# Designing a minibinder for single-stranded DNA-binding protein

How does a small helical protein cover a surface where greasy side chains lie among charged and polar ones? This site on single-stranded DNA-binding protein, built from strands and their neighboring loops, poses that problem: burying nonpolar groups generally pays, but polar groups cut off from water need new partners. All structures and outcomes here come from computational prediction, not measurement.

Target sequence: MSINVIVASGNIGKDAEQRWTQNQKCIASFSLPVKQGFGEREKTSWVKCMLFGAKAEKLPQYLTKGIKVTVTGEFVMEEWTDQNGGKRSQPVIIVNDIDFGSSGNKQATQQHSEPEPDYDPSIPF

Starting binder, 87 residues: GGPVDFAGMTVAELADYFAEEVRRIAEEKGYPAPAEIAENIRRIFARYDLETAIGFIWWTYYDFVDLDDDFIDYMYDSAEEFLAHNQ

Backbone model:
């Protein structure tokens, strides 16, 4: 058993995508631009963030173009053979948690007393 | 797929079943490398739990193999049945 934890931040370039099955299984995905380096050596790596279960059901409505998020999760390099026979790879984060901007502390810290009936509008568990 | 008895299967056997189903779909749709898709699916199931693996298959092949939404539902339903019998 090994440790696999990644933490990355970025501004989402497009709205998250969400799909449902007829049995109400849900997945969602968004691309996160992760910057590395400084100045002229700065590079942006686009990482595919995958959401499953309750996170995939609830969070995409808040994962809109331009919003800044910080994700935690597990890193994996997805590999496949495309329709032309080419070998492809893509960096992926299997998301555990998402933090929205720097001011969304109500659910993570739980000092919010807002009467909003949905209590956890965008906070995973 | 048809009626499959998931009780007693290993994850590897279920993965092989799904890999061959996607291979058949890819052949029917004229995808040029269906055997390589099947091998890739087996690798995905070897690396992830069932629900994560199905999600990766869905997103990896959605745009260019055009997997039927009914088949995606079938994979998730079959995995749920498998887990219910093998937990």
């Amino acid at each position: 058993m090994s440790i696999n934890v990644i933490v990355a931040s970025g501004n989402i370039g497009k709205d998250a995508e969400q799909r449902w099955t007829q049995n109400q299984k849900c997945i969602a995905s968004f691309s996160l631009p992760v910057k590395q380096g400084f100045g002229e050596r700065e590079k942006t790596s686009w990482v595919k963030c995958m959401l499953f279960g309750a996170k995939a059901e609830k969070l995409p409505q808040y994962l809109t173009k331009g919003i800044k998020v910080t994700v935690t999760g597990e890193f994996v390099m997805e590999e496949w053979t495309d329709q032309n026979g080419g070998k492809r790879s893509q960096p992926v984060i299997i998301v555990n948690d998402i933090d929205f901007g720097s001011s969304g502390n109500k659910q993570a810290t739980q000092q919010h007393s807002e009467p909003e009936p949905d209590y956890d509008p965008s906070i995973p568990f | 797929g048809g009626p499959v008895d998931f009780a007693g299967m290993t994850v590897a056997e279920l993965a092989d079943y799904f890999a061959e189903e996607v291979r058949r779909i890819a052949e029917e749709k004229g995808y040029p490398a269906p055997a390589e898709i099947a091998e890739n699916i087996r690798r995905i199931f070897a690396r992830y739990d069932l629900e994560t693996a199905i999600g990766f298959i869905w997103w990896t092949y959605y745009d260019f193999v055009d997997l039927d939404d009914d088949f995606i539902d079938y994979m998730y339903d079959s995995a749920e049945e498998f887990l219910a019998h093998n937990q």

Every substitution is in the binder. Each variant is made from and compared with the parent, the best design up to that point.

## Variant 1

What does p.Asn40Ile/p.Asp73Leu, in helices 2 and 4, do to the starting design?

Prediction: The pair is disfavored by the calculation and is dropped. In the parent, binder Asn40 grazes target Glu79 and binder Asp73 rests against target Thr21. The variant has no reliable placement on the target. Nonpolar side chains may suit these polar neighbors poorly, but neither substitution can be blamed alone.

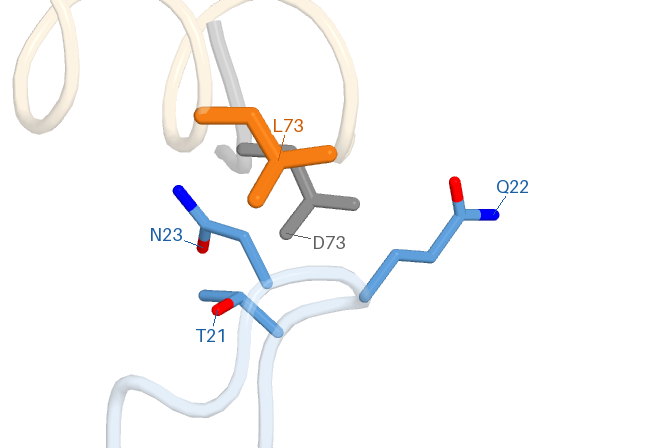
The p.Asp73Leu substitution, with the old side chain gray, the new one orange, and target Thr21, Gln22 and Asn23 blue. Here and below, any dashes link polar atoms that lie close in one sampled model; some don't hold up in repeat predictions, and the text doesn't count them.

## Variant 2

How does p.Phe56Met/p.Thr60Ile, a pair one turn apart on helix 3, fare?

Prediction: It is favored by the calculation and becomes the parent. Binder Phe56 lies against target Met50, Glu78, Val92 and Ile94; methionine keeps Met50 and Glu78 and trades the others for target Phe52. Binder position 60 exchanges a hydrogen bond to target Glu78 for packing against target Trp80.

Target Glu78 finds other partners, a salt bridge from binder Arg47 and a hydrogen bond from binder Tyr48. The pair plausibly helps by covering aromatic surface without stranding that carboxylate.

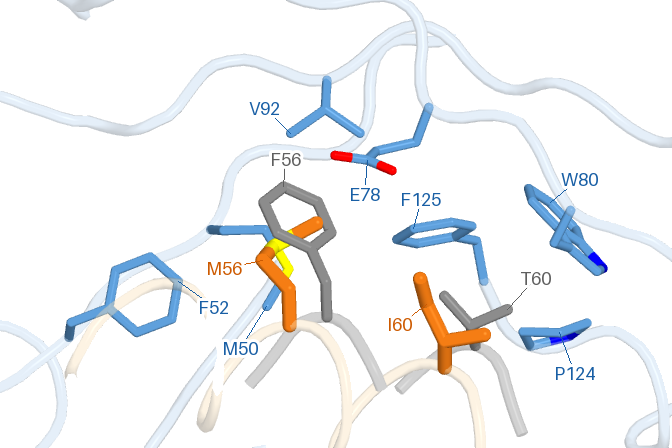
The p.Phe56Met/p.Thr60Ile pair among target Met50, Phe52, Glu78 and Trp80.

## Variant 3

What follows from p.Ile44Arg/p.Asp73Leu, in helices 2 and 4?

Prediction: The calculation strongly disfavors it, so the parent stands. Binder Ile44 only brushes target Glu78, while binder Asp73 now hydrogen-bonds to target Thr21 and the backbone of target Asn23. Leucine's side chain can make neither bond, which may be why no dependable complex emerges, although the arginine could contribute.

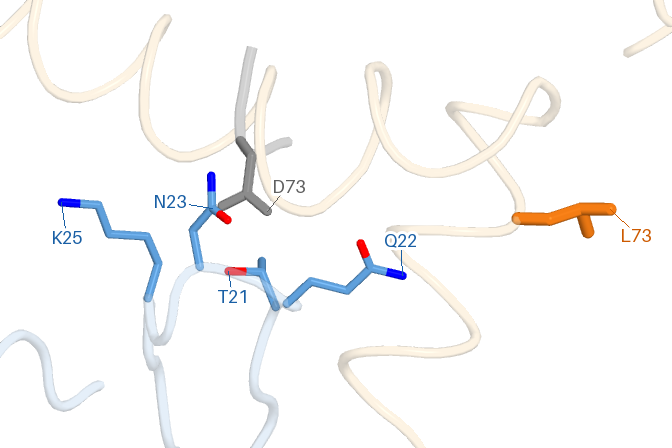
The p.Asp73Leu substitution, overlaid on the parent's pose, near target Thr21, Gln22, Asn23 and Lys25.

## Variant 4

What is the effect of p.Trp58Glu in helix 3?

Prediction: This substitution is strongly disfavored and is not kept. Binder Trp58 spreads across target Arg19, Trp20, Thr21, Lys25, Cys26 and Ile27. An acid might seem a match for the arginine and lysine, yet the variant's position becomes uncertain. The patch apparently needs the broad indole ring more than an opposite charge.

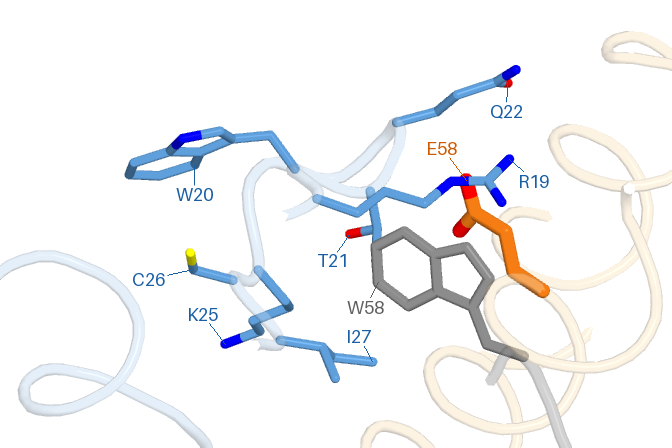
The p.Trp58Glu substitution beside target Arg19, Trp20, Thr21, Lys25 and Ile27.

## Variant 5

How does p.Pro32Ile/p.Asp73Asn, in a loop and helix 4, compare with the parent?

Prediction: It is neither favored nor disfavored, and the parent stays. Binder Pro32 touches target Gln83 and Asn84; isoleucine keeps the latter and forms a backbone-to-backbone hydrogen bond with the former. Binder Asn73 loses the bond to the target Asn23 backbone but retains the one to target Thr21. Unless the substitutions offset each other, hydrogen bonding seems to matter more here than negative charge.

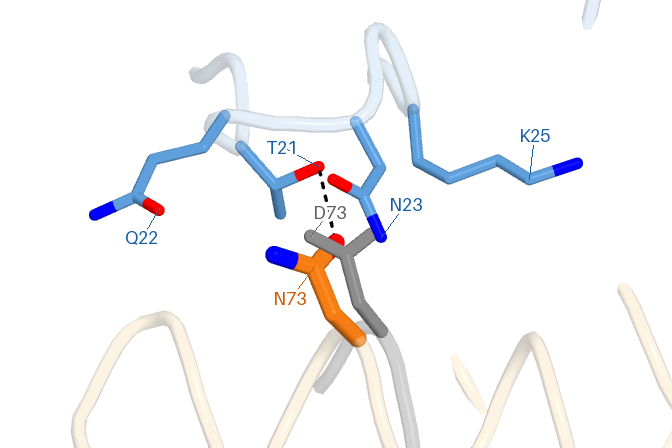
The p.Asp73Asn substitution with target Thr21, Gln22, Asn23 and Lys25.

## Variant 6

What comes of p.Tyr48Trp/p.Trp59Phe, which swaps aromatics in a loop and helix 3?

Prediction: Heavily disfavored by the calculation, the pair is discarded. Binder Tyr48 contacts target Val76 and Ile94 and hydrogen-bonds to target Glu78, while binder Trp59 covers target Glu17, Arg19, Ile27, Ser29 and Met50. The variant cannot be placed with confidence. The lost hydroxyl, the added bulk at 48 or the smaller ring at 59 could each be responsible.

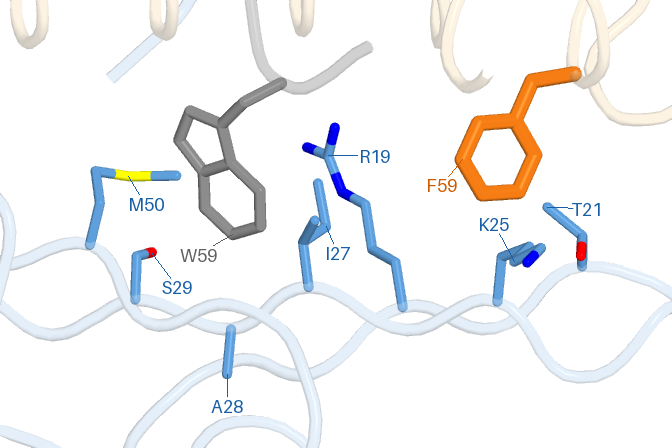
The p.Trp59Phe substitution, overlaid on the parent's pose, near target Arg19, Ile27, Ser29 and Met50.

## Variant 7

Where does p.Met56Phe/p.Trp58Glu, both in helix 3, leave the design?

Prediction: The calculation disfavors it by a wide margin, and the parent remains. Binder Met56, which meets target Met50, Phe52 and Glu78, reverts to its starting identity, and position 58 again loses its ring. No trustworthy arrangement results. Since p.Trp58Glu is very damaging alone, this says little about the reversion.

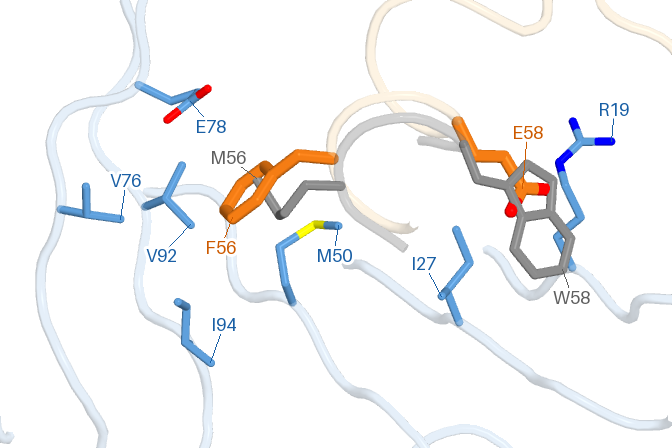
The p.Met56Phe/p.Trp58Glu pair with target Arg19, Ile27, Met50, Glu78 and Ile94.

## Variant 8

What happens with p.Thr52Asp/p.Trp59Val in helix 3?

Prediction: The variant is strongly disfavored and is set aside. Binder position 52 touches target Phe52 as either threonine or aspartate. Binder Val59 still reaches target Ile27 and Met50 but gives up the tryptophan's contacts with Glu17, Arg19 and Ser29. Reduced coverage and a charge against an aromatic ring are both plausible costs.

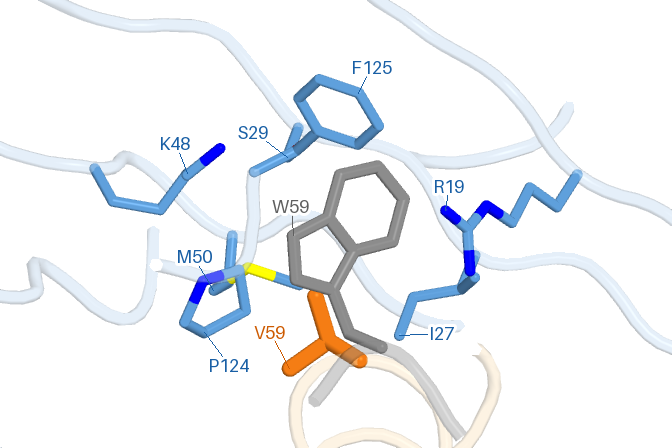
The p.Trp59Val substitution among target Arg19, Ile27, Ser29, Lys48 and Met50.

## Variant 9

How does p.Trp59Ile, in helix 3, fare by itself?

Prediction: It is disfavored by the calculation, so tryptophan stays. Binder Ile59 holds target Ile27 and Met50 and adds Phe52 and Phe125, but loses Glu17, Arg19 and Ser29. The salt bridge between binder Arg47 and target Glu78 also disappears. Hydrophobic character alone seems not to replace a large, flat ring.

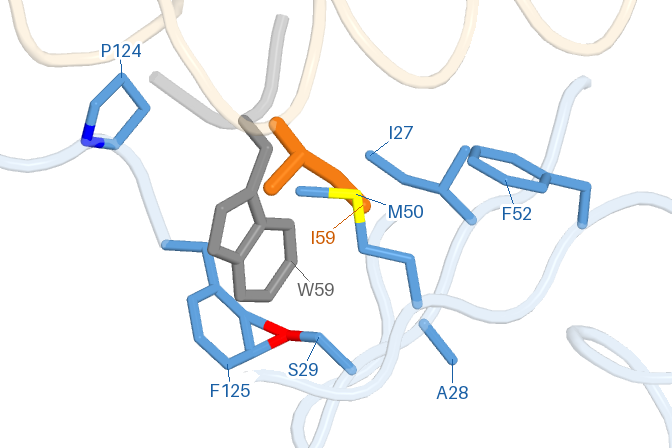
The p.Trp59Ile substitution near target Ile27, Met50, Phe52 and Phe125.

## Variant 10

What does p.Asp63Asn do in the loop after helix 3?

Prediction: The calculation strongly disfavors it, and aspartate is retained. Binder Asp63 forms a salt bridge with target Arg19. Asparagine has nearly the same shape but no charge, and it leaves the binder without a convincing placement. The charge pair is therefore likely to be an important anchor.

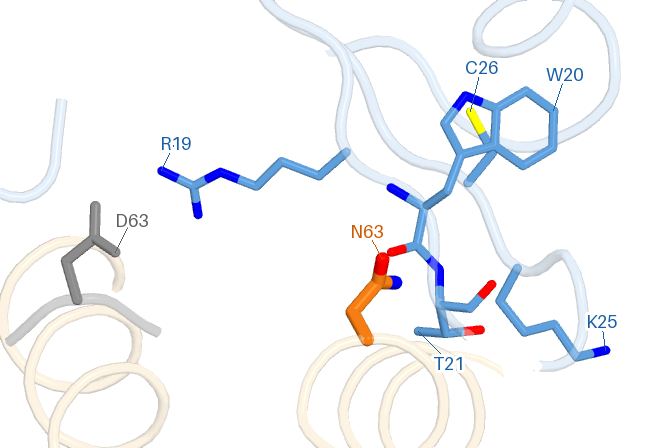
The p.Asp63Asn substitution, overlaid on the parent's pose, with target Arg19, Trp20 and Thr21.

## Variant 11

What results from p.Asp73Lys in helix 4?

Prediction: This charge reversal is strongly disfavored and goes no further. Binder Lys73 lies along target Gln22 and Asn23, with a backbone hydrogen bond to the latter, but the aspartate's bond to target Thr21 is gone. Binder Trp58 also loses touch with target Lys25. Despite new polar contacts elsewhere, a long cation appears to fit this spot poorly.

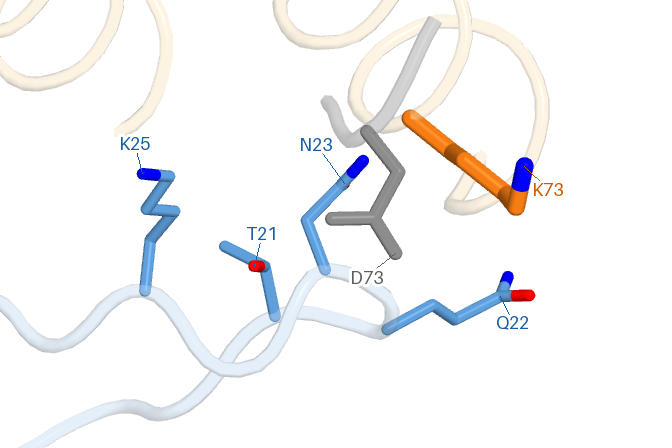
The p.Asp73Lys substitution beside target Thr21, Gln22, Asn23 and Lys25.

## Variant 12

What does p.Phe64Glu do in the loop after helix 3?

Prediction: It is strongly favored by the calculation and is carried forward. Binder Phe64 leans on target Asp82 and Gln83, polar residues to which a phenyl ring offers little. Glutamate hydrogen-bonds to target Trp80 and the Gln83 backbone, and packs against Trp80 and Asp82. These directed bonds apparently outweigh the cost of bringing its negative charge close to target Asp82.

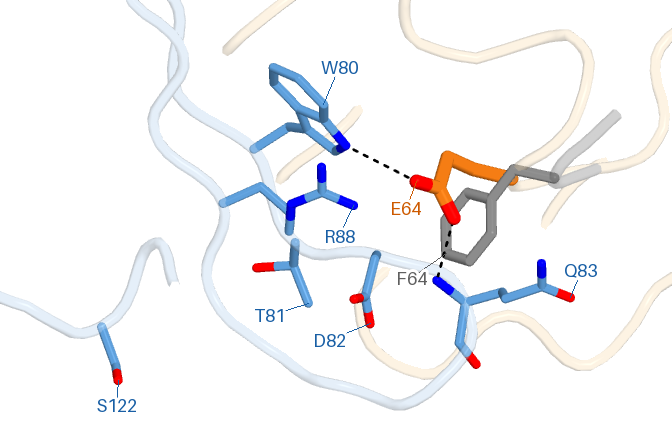
The p.Phe64Glu substitution with target Trp80, Thr81, Asp82 and Gln83.

## Variant 13

How does p.Ile44Tyr, in helix 2, compare with the new parent?

Prediction: The calculation favors it, making this variant the parent. Tyrosine, like isoleucine, only skims target Glu78, so its own contacts do not explain the gain. The effect may be indirect: binder Glu36 picks up target Trp80 and the Thr81 backbone, binder Trp59 reaches target Pro124, and the close approach of like charges between binder Glu64 and target Asp82 is relieved. Some packing is lost, including binder Met56 against target Met50.

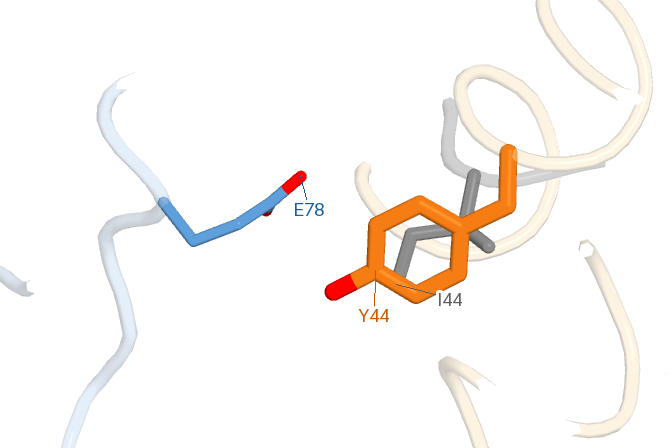
The p.Ile44Tyr substitution and target Glu78.

## Variant 14

What is the effect of p.Tyr76Asn in helix 4?

Prediction: The calculation is essentially indifferent, and tyrosine stays. Either side chain rests against target Lys25, which suggests that this contact does not require an aromatic ring.

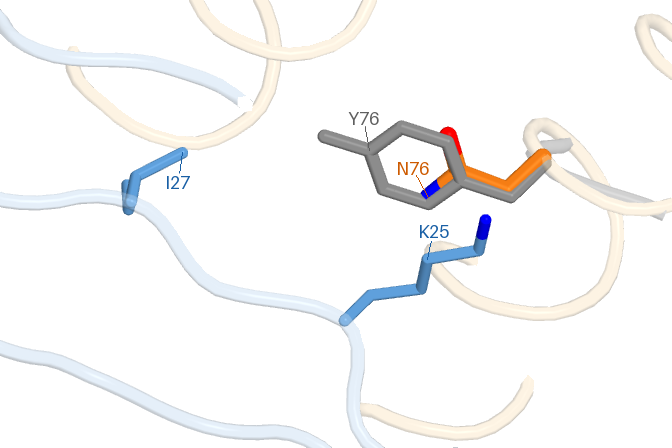
The p.Tyr76Asn substitution near target Lys25 and Ile27.

## Variant 15

What follows from p.Tyr44Arg/p.Asp73Tyr, in helices 2 and 4?

Prediction: The pair is strongly disfavored, leaving the parent in place. Binder Arg44 turns a marginal contact into a salt bridge with target Glu78 and bonds to the target Glu79 backbone. Binder Tyr73 still touches target Asn23 but lacks the aspartate's hydrogen bonds, and binder Tyr31 loses its hold on target Thr81. A cost at position 73 would fit earlier variants, though it is not isolated here. A new salt bridge does not guarantee a net gain.

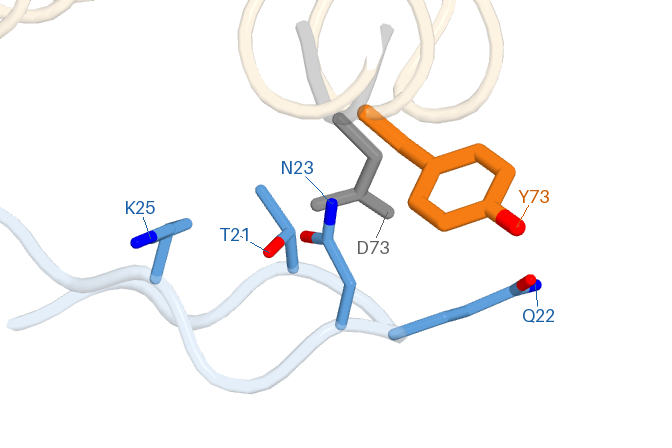
The p.Asp73Tyr substitution with target Thr21, Gln22, Asn23 and Lys25.

## Variant 16

How does p.Glu36Asn/p.Ile60Leu, in helices 2 and 3, fare?

Prediction: Disfavored by the calculation, it is not adopted. Binder Glu36 packs against target Trp80, hydrogen-bonds to Thr81 and pairs with Lys87; the shorter, neutral asparagine scarcely reaches Thr81. Binder Leu60 keeps target Trp80 but loses Glu78. The lost polar network is a likely cost, although the two effects cannot be separated.

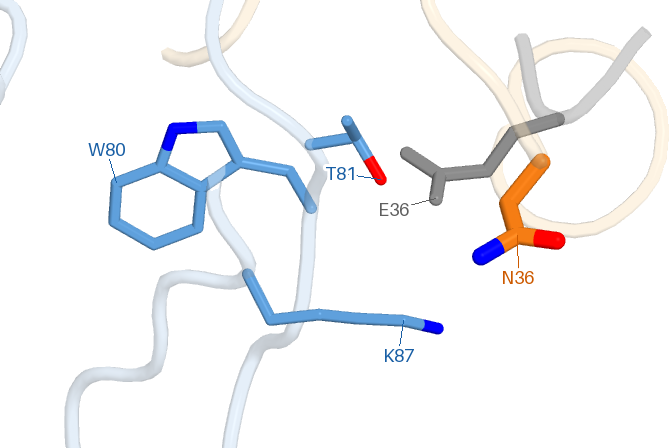
The p.Glu36Asn substitution beside target Trp80, Thr81 and Lys87.

## Variant 17

What happens with p.Trp58Lys in helix 3?

Prediction: Lysine is heavily disfavored, and the parent keeps tryptophan. Of the broad target patch under binder Trp58, lysine contacts only Thr21 and Ile27. Its charge may sit badly near target Arg19 and Lys25, but glutamate also fares poorly here, so loss of the ring is the simpler explanation.

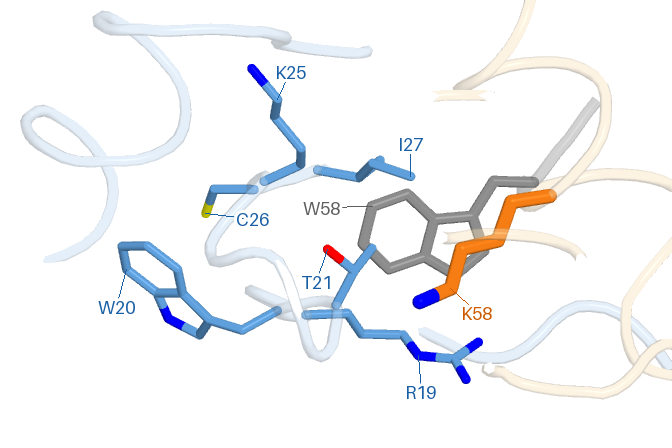
The p.Trp58Lys substitution among target Arg19, Trp20, Thr21, Lys25 and Ile27.

## Variant 18

What comes of p.Asp69Ala in helix 4?

Prediction: Neither residue is clearly favored, so the parent is unchanged. Binder Asp69 touches target Thr21, whereas alanine makes no lasting contact. That touch may be dispensable, or a new hydrogen bond from binder Asp73 to the target Gln22 backbone may compensate.

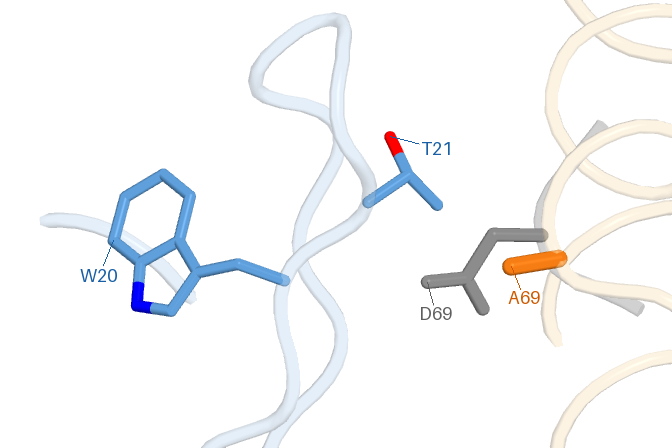
The p.Asp69Ala substitution near target Trp20 and Thr21.

## Variant 19

What results from p.Trp59Tyr in helix 3?

Prediction: The calculation shows no real preference, and tryptophan remains. In this parent, binder Trp59 lies against target Lys48, Met50, Gln90, Val92, Pro124 and Phe125 and bonds to the Pro124 backbone. Tyrosine contacts target Ile27, Lys48 and Met50, while binder Met56 regains target Met50. A different ring with a polar group, plus some repacking, seems sufficient.

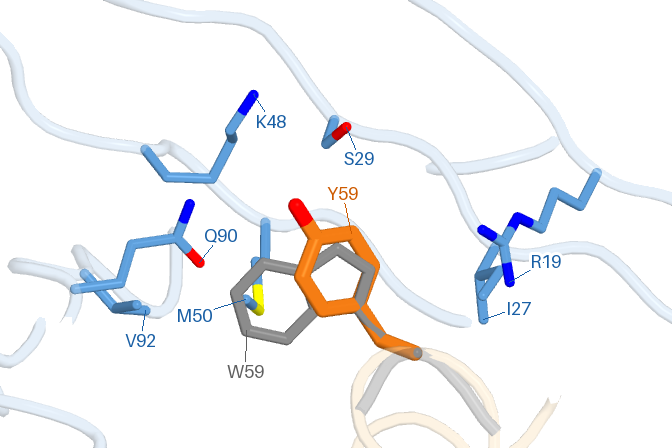
The p.Trp59Tyr substitution with target Ile27, Lys48, Met50, Gln90 and Val92.

## The resulting design

The best design is variant 13, which carries p.Ile44Tyr/p.Phe56Met/p.Thr60Ile/p.Phe64Glu. It is strongly favored over the start, and its interface is predicted with confidence.

Final binder: GGPVDFAGMTVAELADYFAEEVRRIAEEKGYPAPAEIAENIRRYFARYDLETAIGMIWWIYYDEVDLDDDFIDYMYDSAEEFLAHNQ

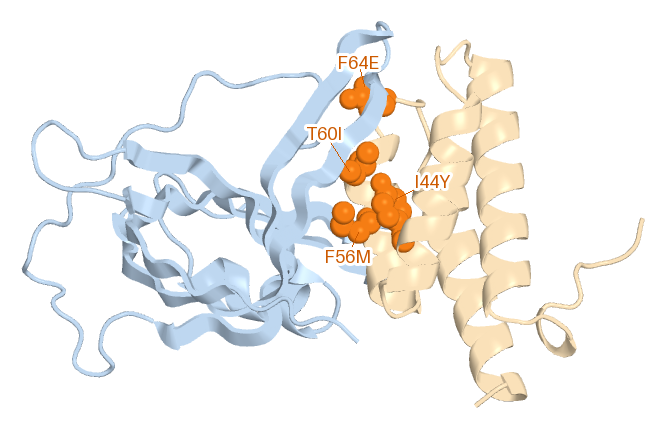
The whole final complex, with the target pale blue, the binder pale orange and the side chains that differ from the start as orange spheres.

## What this target wants from a binder

The predictions favor an aromatic and hydrophobic center on helix 3. Binder position 58 is best left as tryptophan, lying across the target strands that bear Arg19 and Ile27. Position 59, near target Met50, accepts tryptophan or tyrosine. Binder Met56 and Ile60, favored as a pair, cover target Phe52 and Trp80.

Around that center, they favor matched polar groups: aspartate at binder position 63 for target Arg19, glutamate at 64 for target Trp80 and the Gln83 backbone, and aspartate or perhaps asparagine at 73 for target Thr21. Binder Glu36, facing target Thr81 and Lys87, looks worth keeping, though the evidence comes from a paired change. Tyrosine is preferred to isoleucine at binder position 44 for unclear reasons, while positions 69 and 76 each tolerate a smaller residue.

The changes to avoid, by these predictions, are a charge in place of binder Trp58, a branched aliphatic residue at 59, a neutral amide at 63, and lysine at 73, where leucine and tyrosine also appear only in disfavored variants.